Designing a minibinder against the thioesterase FadM

On the bacterial acyl-CoA thioesterase FadM, the binder covers the edge of a β-sheet, an adjacent helix and nearby loops, including the N-terminal segment. The structures are predictions, and every outcome is computed from them, not measured.

Target sequence: MARVEIPLPDTFLFETALDIRVGDINYGGHMGNDAILTLAQEARIRFLRQSGYTEMDVDGVGIIMADAAIRYIAEARHGDRLRFRIGIGDLSRCGLELIYQATDDRTGKEVARLKTGIVFFDYGHRKVVPIPESFAARFCR

Starting binder, 81 residues: SERRRRLELLDEREVVDPDAPDTEAARRAARATVRTYRDDDGNLVVVFRLKRPVEYAAARGPDAVNLFVRIGGLFMQRFLR

Predicted structure:
């Protein structure tokens, strides 16, 4: 796994736009470095919801977020709108990488890029499980 | 070519979820390594890794999904502001 590289996928599977709100802003009026994780989480939740999933329930099992990488490319300000595009990076039997690209919705300029390492986990039986078949059929070919 | 992408390591530290359940296993599992780099374009790159993600998930239950958002946010608020 290229831990610090965040290559874009051949195909994005989902996109959504998110407004930069006052809660996302640091002392100087720019989007705080911490806000990008929260915005990416919102985008991920929307992606999952499109298929009837939640972070706690993908066909009866949940997910673990094991790692993340963030590349900060440009600043965003209150009133800006970020377009998040989500795709899949590297796959394994029990996990995958989600890749996120955030661009300024008006200009198209890249603001940030993220990668989150996800492992599927049966919280009831307390074990790592393979990627659920329904998820794989929809998104992993 | 033999050229590799260059990342300059700026900082490496361990961070802990302060709200981890009050057991030794949960506190031990609630640790993450955070590395901060500068890339070839001068951009900041931050890498978070849970040390024991399966143990943390077993201890916290489904709420473990929020760990990176919580730990990442605390780190960024304190060290990247």
């Amino acid at each position: 796994m290229a831990r610090v590289e965040i290559p874009l996928p051949d195909t994005f599977l989902f996109e959504t736009a998110l407004d930069i709100r006052v809660g996302d802003i640091n002392y100087g009026g720019h989007m705080g470095n911490d806000a990008i994780l929260t915005l990416a989480q919102e985008a991920r939740i929307r992606f999952l919801r499109q298929s009837g999933y939640t972070e706690m329930d993908v066909d009866g099992v949940g997910i673990i977020m094991a790692d993340a990488a963030i590349r900060y490319i440009a600043e965003a300000r209150h009133g800006d709108r970020l377009r998040f595009r989500i795709g899949i990076g590297d796959l394994s039997r029990c996990g995958l990488e989600l890749i996120y690209q955030a661009t300024d919705d008006r200009t198209g300029k890249e603001v940030a890029r993220l990668k989150t390492g996800i492992v599927f986990f049966d919280y009831g039986h307390r074990k790592v499980v393979p990627i659920p078949e329904s998820f794989a059929a929809r998104f992993c070919r | 070519s033999e050229r590799r992408r260059r990342l300059e390591l700026l900082d490496e530290r361990e961070v802990v979820d302060p709200d981890a359940p009050d057991t030794e296993a949960a506190r031990r599992a609630a640790r993450a390594t955070v590395r901060t780099y500068r890339d070839d374009d001068g951009n900041l790159v931050v890498v978070f890794r849970l040390k024991r993600p399966v143990e943390y998930a077993a201890a916290r239950g489904p709420d473990a999904v929020n760990l990176f958002v919580r730990i990442g946010g605390l780190f960024m608020q304190r060290f990247l502001r």

The binder's third strand pairs with FadM through backbone hydrogen bonds to the target's Ala66, Ala68, Ile70 and Tyr72, with its second and third helices alongside. Each step mutates the best binder so far, the working design. Mutated residues are always the binder's, and the partners named for them are FadM's.

The first step puts proline in place of Tyr37, which rests on FadM's Val4, and isoleucine in place of Leu44, which touches and pairs with Tyr72. The variant is predicted to be a far weaker binder and is dropped. No reliable complex emerges. Proline lacks an amide hydrogen and may disrupt the binder's second strand, though isoleucine could contribute.

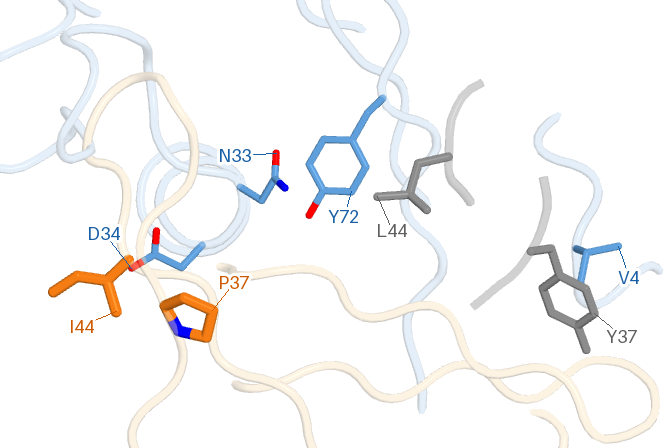
Pro37 and Ile44, overlaid on the earlier pose near FadM's Val4 and Tyr72, with old side chains gray, new ones orange and target residues blue. These views use one predicted model apiece and draw its polar contacts as dashes; the description keeps to bonds found in a majority of the models.

Next, leucine goes in place of Asn43, which grazes FadM's Arg71 to Ile73; Phe48, which contacts Leu37 and Ile70; and Arg49, which lies against Asp67 near the like-charged Arg3. For predicted binding the set is neutral, and it is not kept. Leu43 reaches Ile73 and Leu49 retains Asp67, while Leu48 keeps only its backbone bond to Ala68. Gains and losses may cancel.

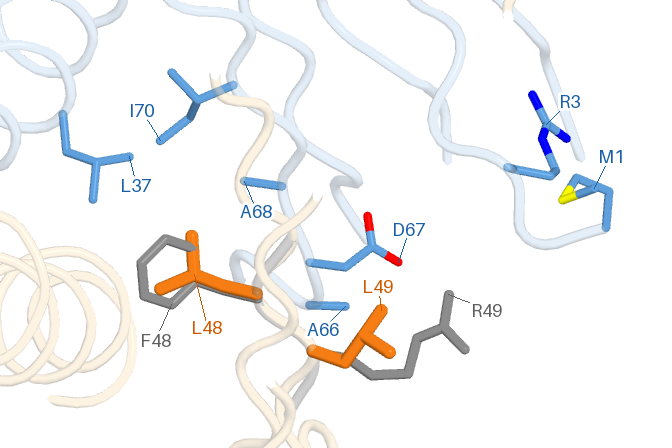
Leucines at 48 and 49, with FadM's Arg3, Leu37, Asp67 and Ile70.

The third step has alanine in place of Val54, tyrosine in place of Ala57 and tryptophan in place of Phe68. The first two originals share FadM's Phe121, and Phe68 covers Met65 through Ala68. The computed effect is essentially nil, so the working design stands. Trp68 extends to Leu37 and Thr116, and Tyr57 hydrogen-bonds to Met65's backbone, but contact with Phe121 fades, perhaps offsetting this.

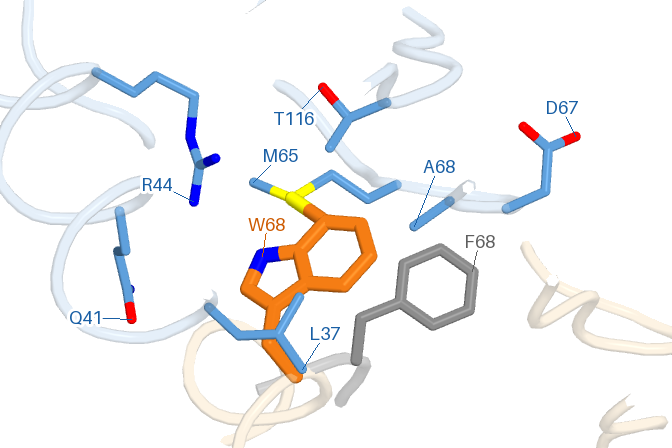
Tryptophan in place of Phe68, with FadM's Leu37, Met65, Asp67 and Thr116.

Then come tyrosine in place of Phe48, beside FadM's Leu37 and Ile70; methionine in place of Gly61, which brushes Tyr123; and tyrosine in place of Val65, against Ile63 and Met65. In the model this behaves as an equivalent binder and is set aside. Tyr48 retains its partners, Met61 meets Tyr123, and Tyr65 hydrogen-bonds to Leu37's backbone. The binder's Asn66, however, loses its hydrogen bond to Gln41, so contacts seem merely traded.

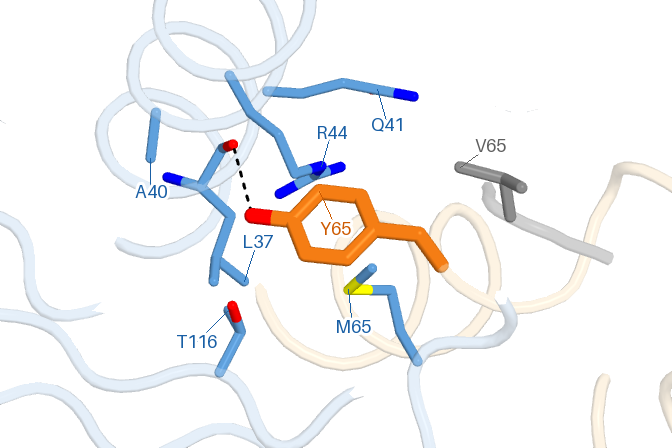
Tyrosine in place of Val65 near FadM's Leu37, Gln41 and Thr116, with the old binder overlaid on the new pose.

The fifth step tries methionine in place of Leu50, which pairs with FadM's Ala66, leucine in place of Val65, on Ile63 and Met65, and tyrosine in place of Phe68, over the target strand. The variant is expected to bind about as strongly, and is not adopted. Met50 preserves the pairing, Leu65 touches Glu55, Ile63 and Ile64, and Tyr68 hydrogen-bonds to Ala68's backbone. These positions apparently accept some variety.

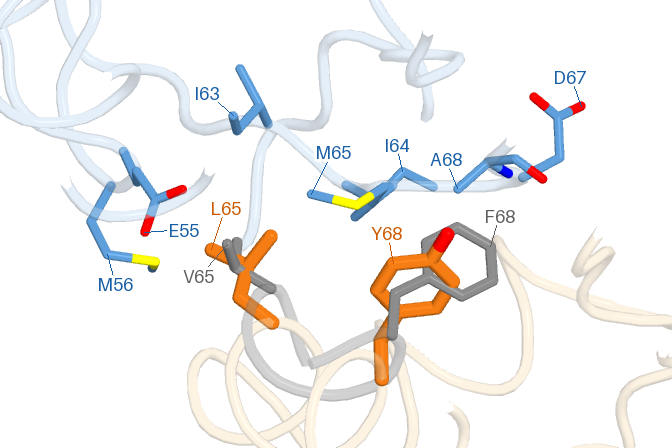
Leu65 and Tyr68, with FadM's Glu55, Ile63, Met65 and Ala68.

Now arginine goes in place of Leu44, the partner of FadM's Tyr72; asparagine in place of Arg52, which has no lasting contact; and isoleucine in place of Phe68, over Met65 through Ala68. The modelled binder engages FadM about as tightly as the working design, which stays. Arg44 keeps the backbone bond without the packing, Asn52 remains free, and Ile68 covers the same stretch, suggesting that a ring is unnecessary there.

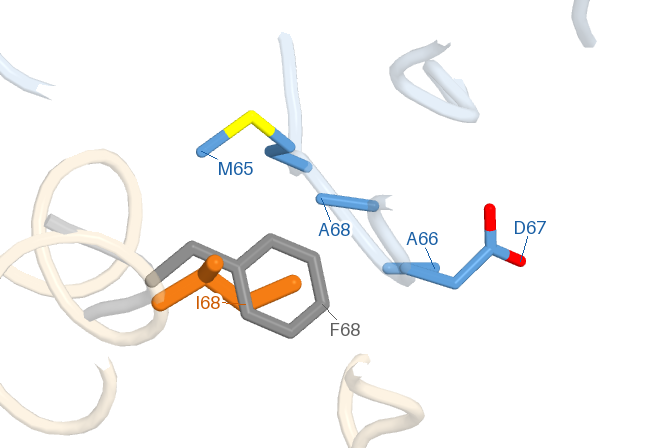
Isoleucine in place of Phe68, with FadM's Met65 through Ala68.

The seventh step combines leucine in place of Phe48, against FadM's Leu37 and Ile70, with arginine in place of Pro62, against Met56 and Tyr123. Predicted binding is neither stronger nor weaker, and neither mutation is kept. Leu48 again holds only its backbone bond, and Arg62 retains just Met56. Elsewhere the binder's Glu2 reaches Pro7, which may compensate.

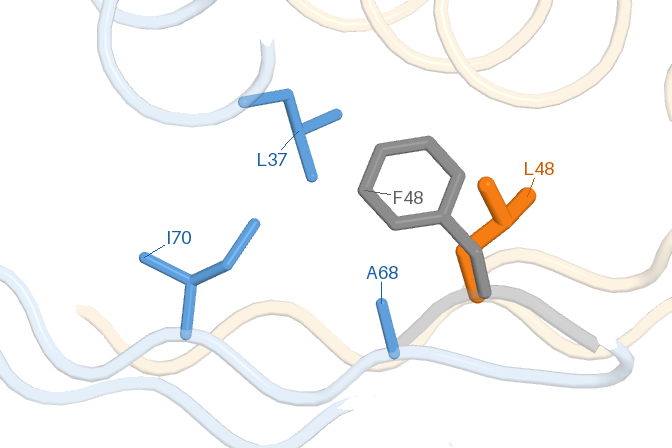
Leucine in place of Phe48, with FadM's Leu37, Ala68 and Ile70.

Glycine then goes in place of both Ala57, which sits against FadM's Ile64, Phe121 and Tyr123, and Ala58, which skims Phe121 and Arg126. The pair is computed to be neutral and is left behind. Gly57 gives up most of its packing, while Gly58's backbone hydrogen-bonds to Arg126, possibly balancing the loss.

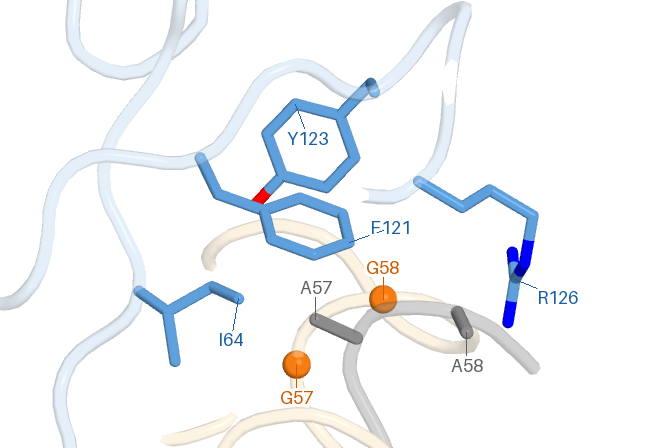
Glycines at 57 and 58, with FadM's Ile64, Phe121, Tyr123 and Arg126.

The ninth step has alanine in place of Val54, which touches FadM's Phe121 and Val128, and aspartate in place of Gly72, which just reaches Leu37. The predicted effect is favorable, and this becomes the working design. Ala54 keeps Phe121, Asp72 leans on Leu37, and the binder's Phe48 gains contact with Ala68. Replacing glycine may steady the third helix, but neither mutation is tested alone, and Ala54 earlier brought no gain in other company.

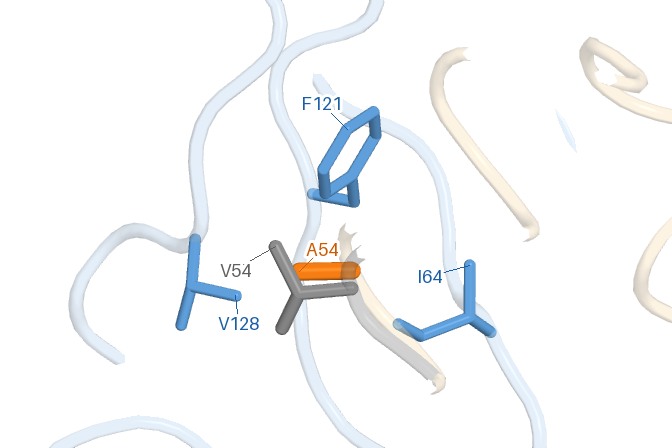
Alanine in place of Val54, with FadM's Ile64, Phe121 and Val128.

On that background come alanine in place of Leu50, paired with FadM's Ala66; aspartate in place of the unengaged Arg52; and leucine in place of Phe68, over the target strand. The variant behaves as an improved binder in the prediction, and all three carry forward. Ala50 keeps its bond and packing, Asp52 has no steady partner, and Leu68 touches only Met65 and Asp67. Smaller side chains might let the proteins settle together, but the contacts do not explain the gain.

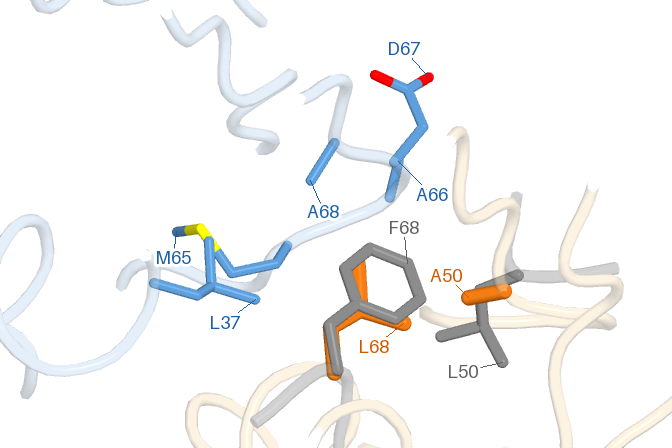
Leu68 and Ala50, with FadM's Met65, Ala66 and Asp67.

The eleventh step puts serine in place of Tyr37, now against FadM's Ala2 and Val4; methionine in place of Ala64, which grazes Ile64 and Tyr123; and phenylalanine in place of Leu68, on Met65 and Asp67. The variant is expected to bind much less strongly and is rejected. Met64 meets Ile64 and Phe68 regains its old footprint, but Ser37 has no partner, and the binder's Gly61 and Pro62 lose Tyr123. Added bulk may displace the start of the third helix, and the missing tyrosine could also matter.

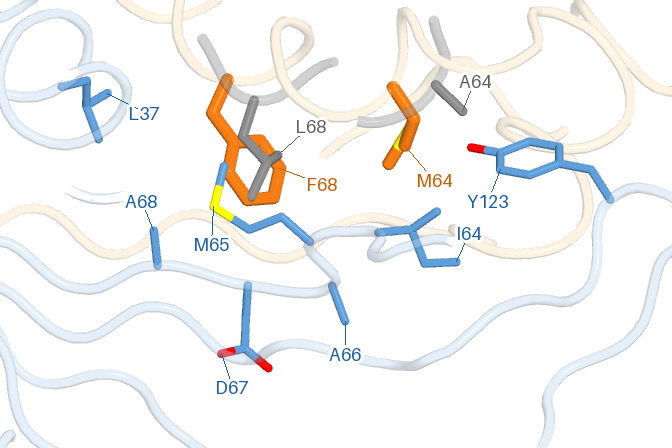
Phe68 and Met64, with FadM's Ile64, Met65, Asp67 and Tyr123.

Next come tyrosine in place of Arg5, near FadM's like-charged Arg71; asparagine in place of Arg49, which skims Ala66 and Asp67; and again phenylalanine in place of Leu68, on Met65 and Asp67. This binder is modelled to engage far less tightly and is discarded. Its placement is too uncertain to assign contacts or a cause. Asparagine favors strands poorly, and Phe68, though present in earlier working designs, may fit this one less well.

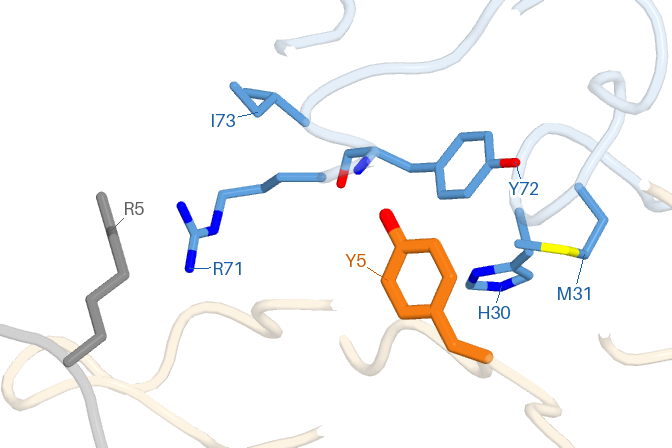
Tyrosine in place of Arg5, overlaid on the earlier pose near FadM's His30 and Arg71.

The thirteenth step tries glutamate in place of Arg4, close to FadM's Arg3; lysine in place of Leu68, on Met65 and Asp67; and asparagine in place of Gln77, by now unengaged. The result is predicted to be much the weaker binder and is not kept. The pose shifts, Glu4 only brushes Glu5, and neither Lys68 nor Asn77 holds a partner. Losing nonpolar packing at 68 plausibly outweighs any relief of charge repulsion.

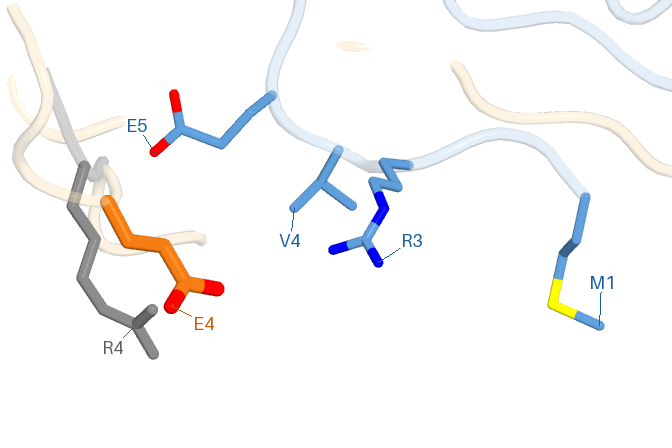
Glutamate in place of Arg4, with FadM's Arg3, Val4 and Glu5.

Then tryptophan goes in place of Glu2, which lies along FadM's Glu5 to Pro7 and forms salt bridges with Arg71 and Arg113, and serine in place of Gly61, whose backbone hydrogen-bonds to Tyr123. For predicted binding the pair is strongly detrimental, and the working design stays. Neither new residue keeps a steady contact. Tryptophan cannot replace an acid between arginines, so the lost salt bridges are a likely cause, though the loop change may share the blame.

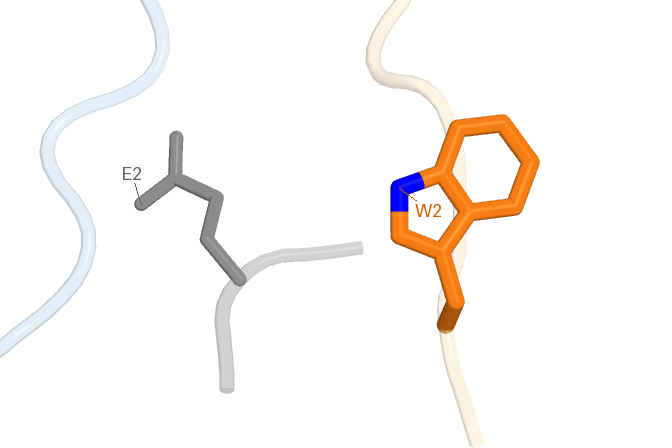
Tryptophan in place of Glu2, with the old binder overlaid on the new pose and no target residue near enough to draw.

The fifteenth step has proline in place of Val47, against FadM's Val4, and serine in place of Ala58, lightly touching Phe121 and Arg126. The computed effect is highly unfavorable, and both are dropped. No dependable pose is found. Proline in the middle of the pairing strand is the likelier culprit, since it would distort the backbone that FadM recognizes.

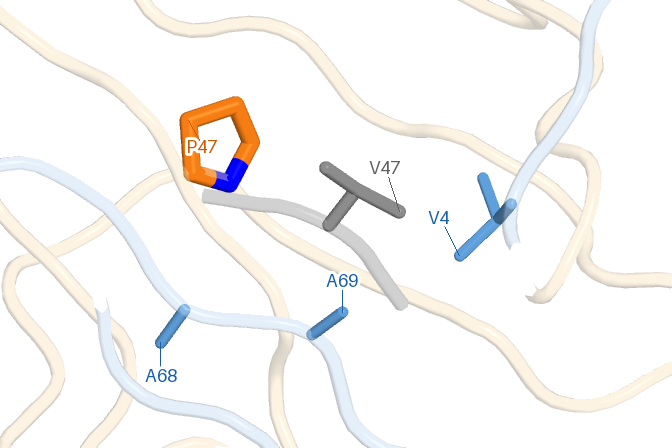
Proline in place of Val47, overlaid on the earlier pose near FadM's Val4, Ala68 and Ala69.

The sixteenth step puts methionine in place of Leu7, on FadM's Arg3 and Val4; tryptophan in place of Phe48, on Ala68; and phenylalanine in place of Ala57, on Ile64, Phe121 and Tyr123. The variant behaves as a badly compromised binder in the model and is rejected. Met7 retains only Val4, Trp48 only its backbone bond, and Phe57 only Ile64. Crowding is possible, but Tyr57 was tolerated earlier, so size at 57 alone is an incomplete explanation.

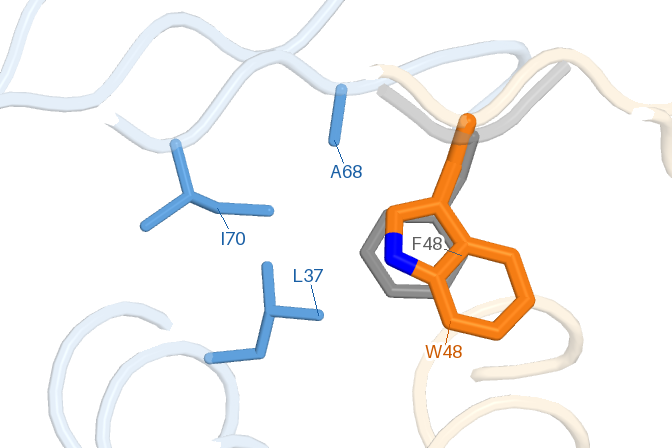
Tryptophan in place of Phe48, with FadM's Leu37, Ala68 and Ile70.

The best design is therefore that of the tenth step, carrying Ala50, Asp52, Ala54, Leu68 and Asp72. It is predicted to bind far better than the starting binder, with a confidently modelled interface.

Final sequence: SERRRRLELLDEREVVDPDAPDTEAARRAARATVRTYRDDDGNLVVVFRAKDPAEYAAARGPDAVNLLVRIDGLFMQRFLR

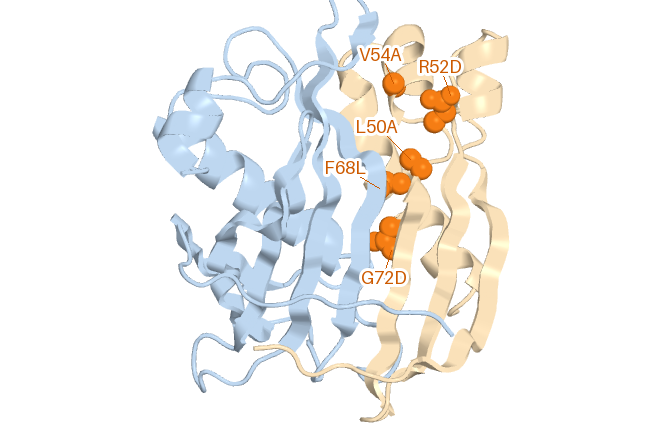
The whole final complex, with FadM pale blue, the binder pale orange and side chains that differ from the start as orange spheres.

The predictions favor, above all, an intact strand whose positions 44, 46, 48 and 50 pair with FadM's Tyr72, Ile70, Ala68 and Ala66. Side chains there have some latitude, with phenylalanine at 48 and alanine at 50 in the best design. Around the strand, they favor an acid at binder position 2 for FadM's Arg71 and Arg113, another at 39 for Arg71, and hydrophobic residues at 7, 37, 45 and 47 around FadM's Val4.

In the helical region, the favored combination has alanines at 54 and 57 against FadM's Phe121, glycine at 61 beside Tyr123, leucine at 68 over Met65, and aspartate at 72 by Leu37. Because mutations came in groups, the warnings are inferences: avoid proline within the strands, removing Glu2 or Tyr37, lysine at 68, and adding bulk simply to make more contact.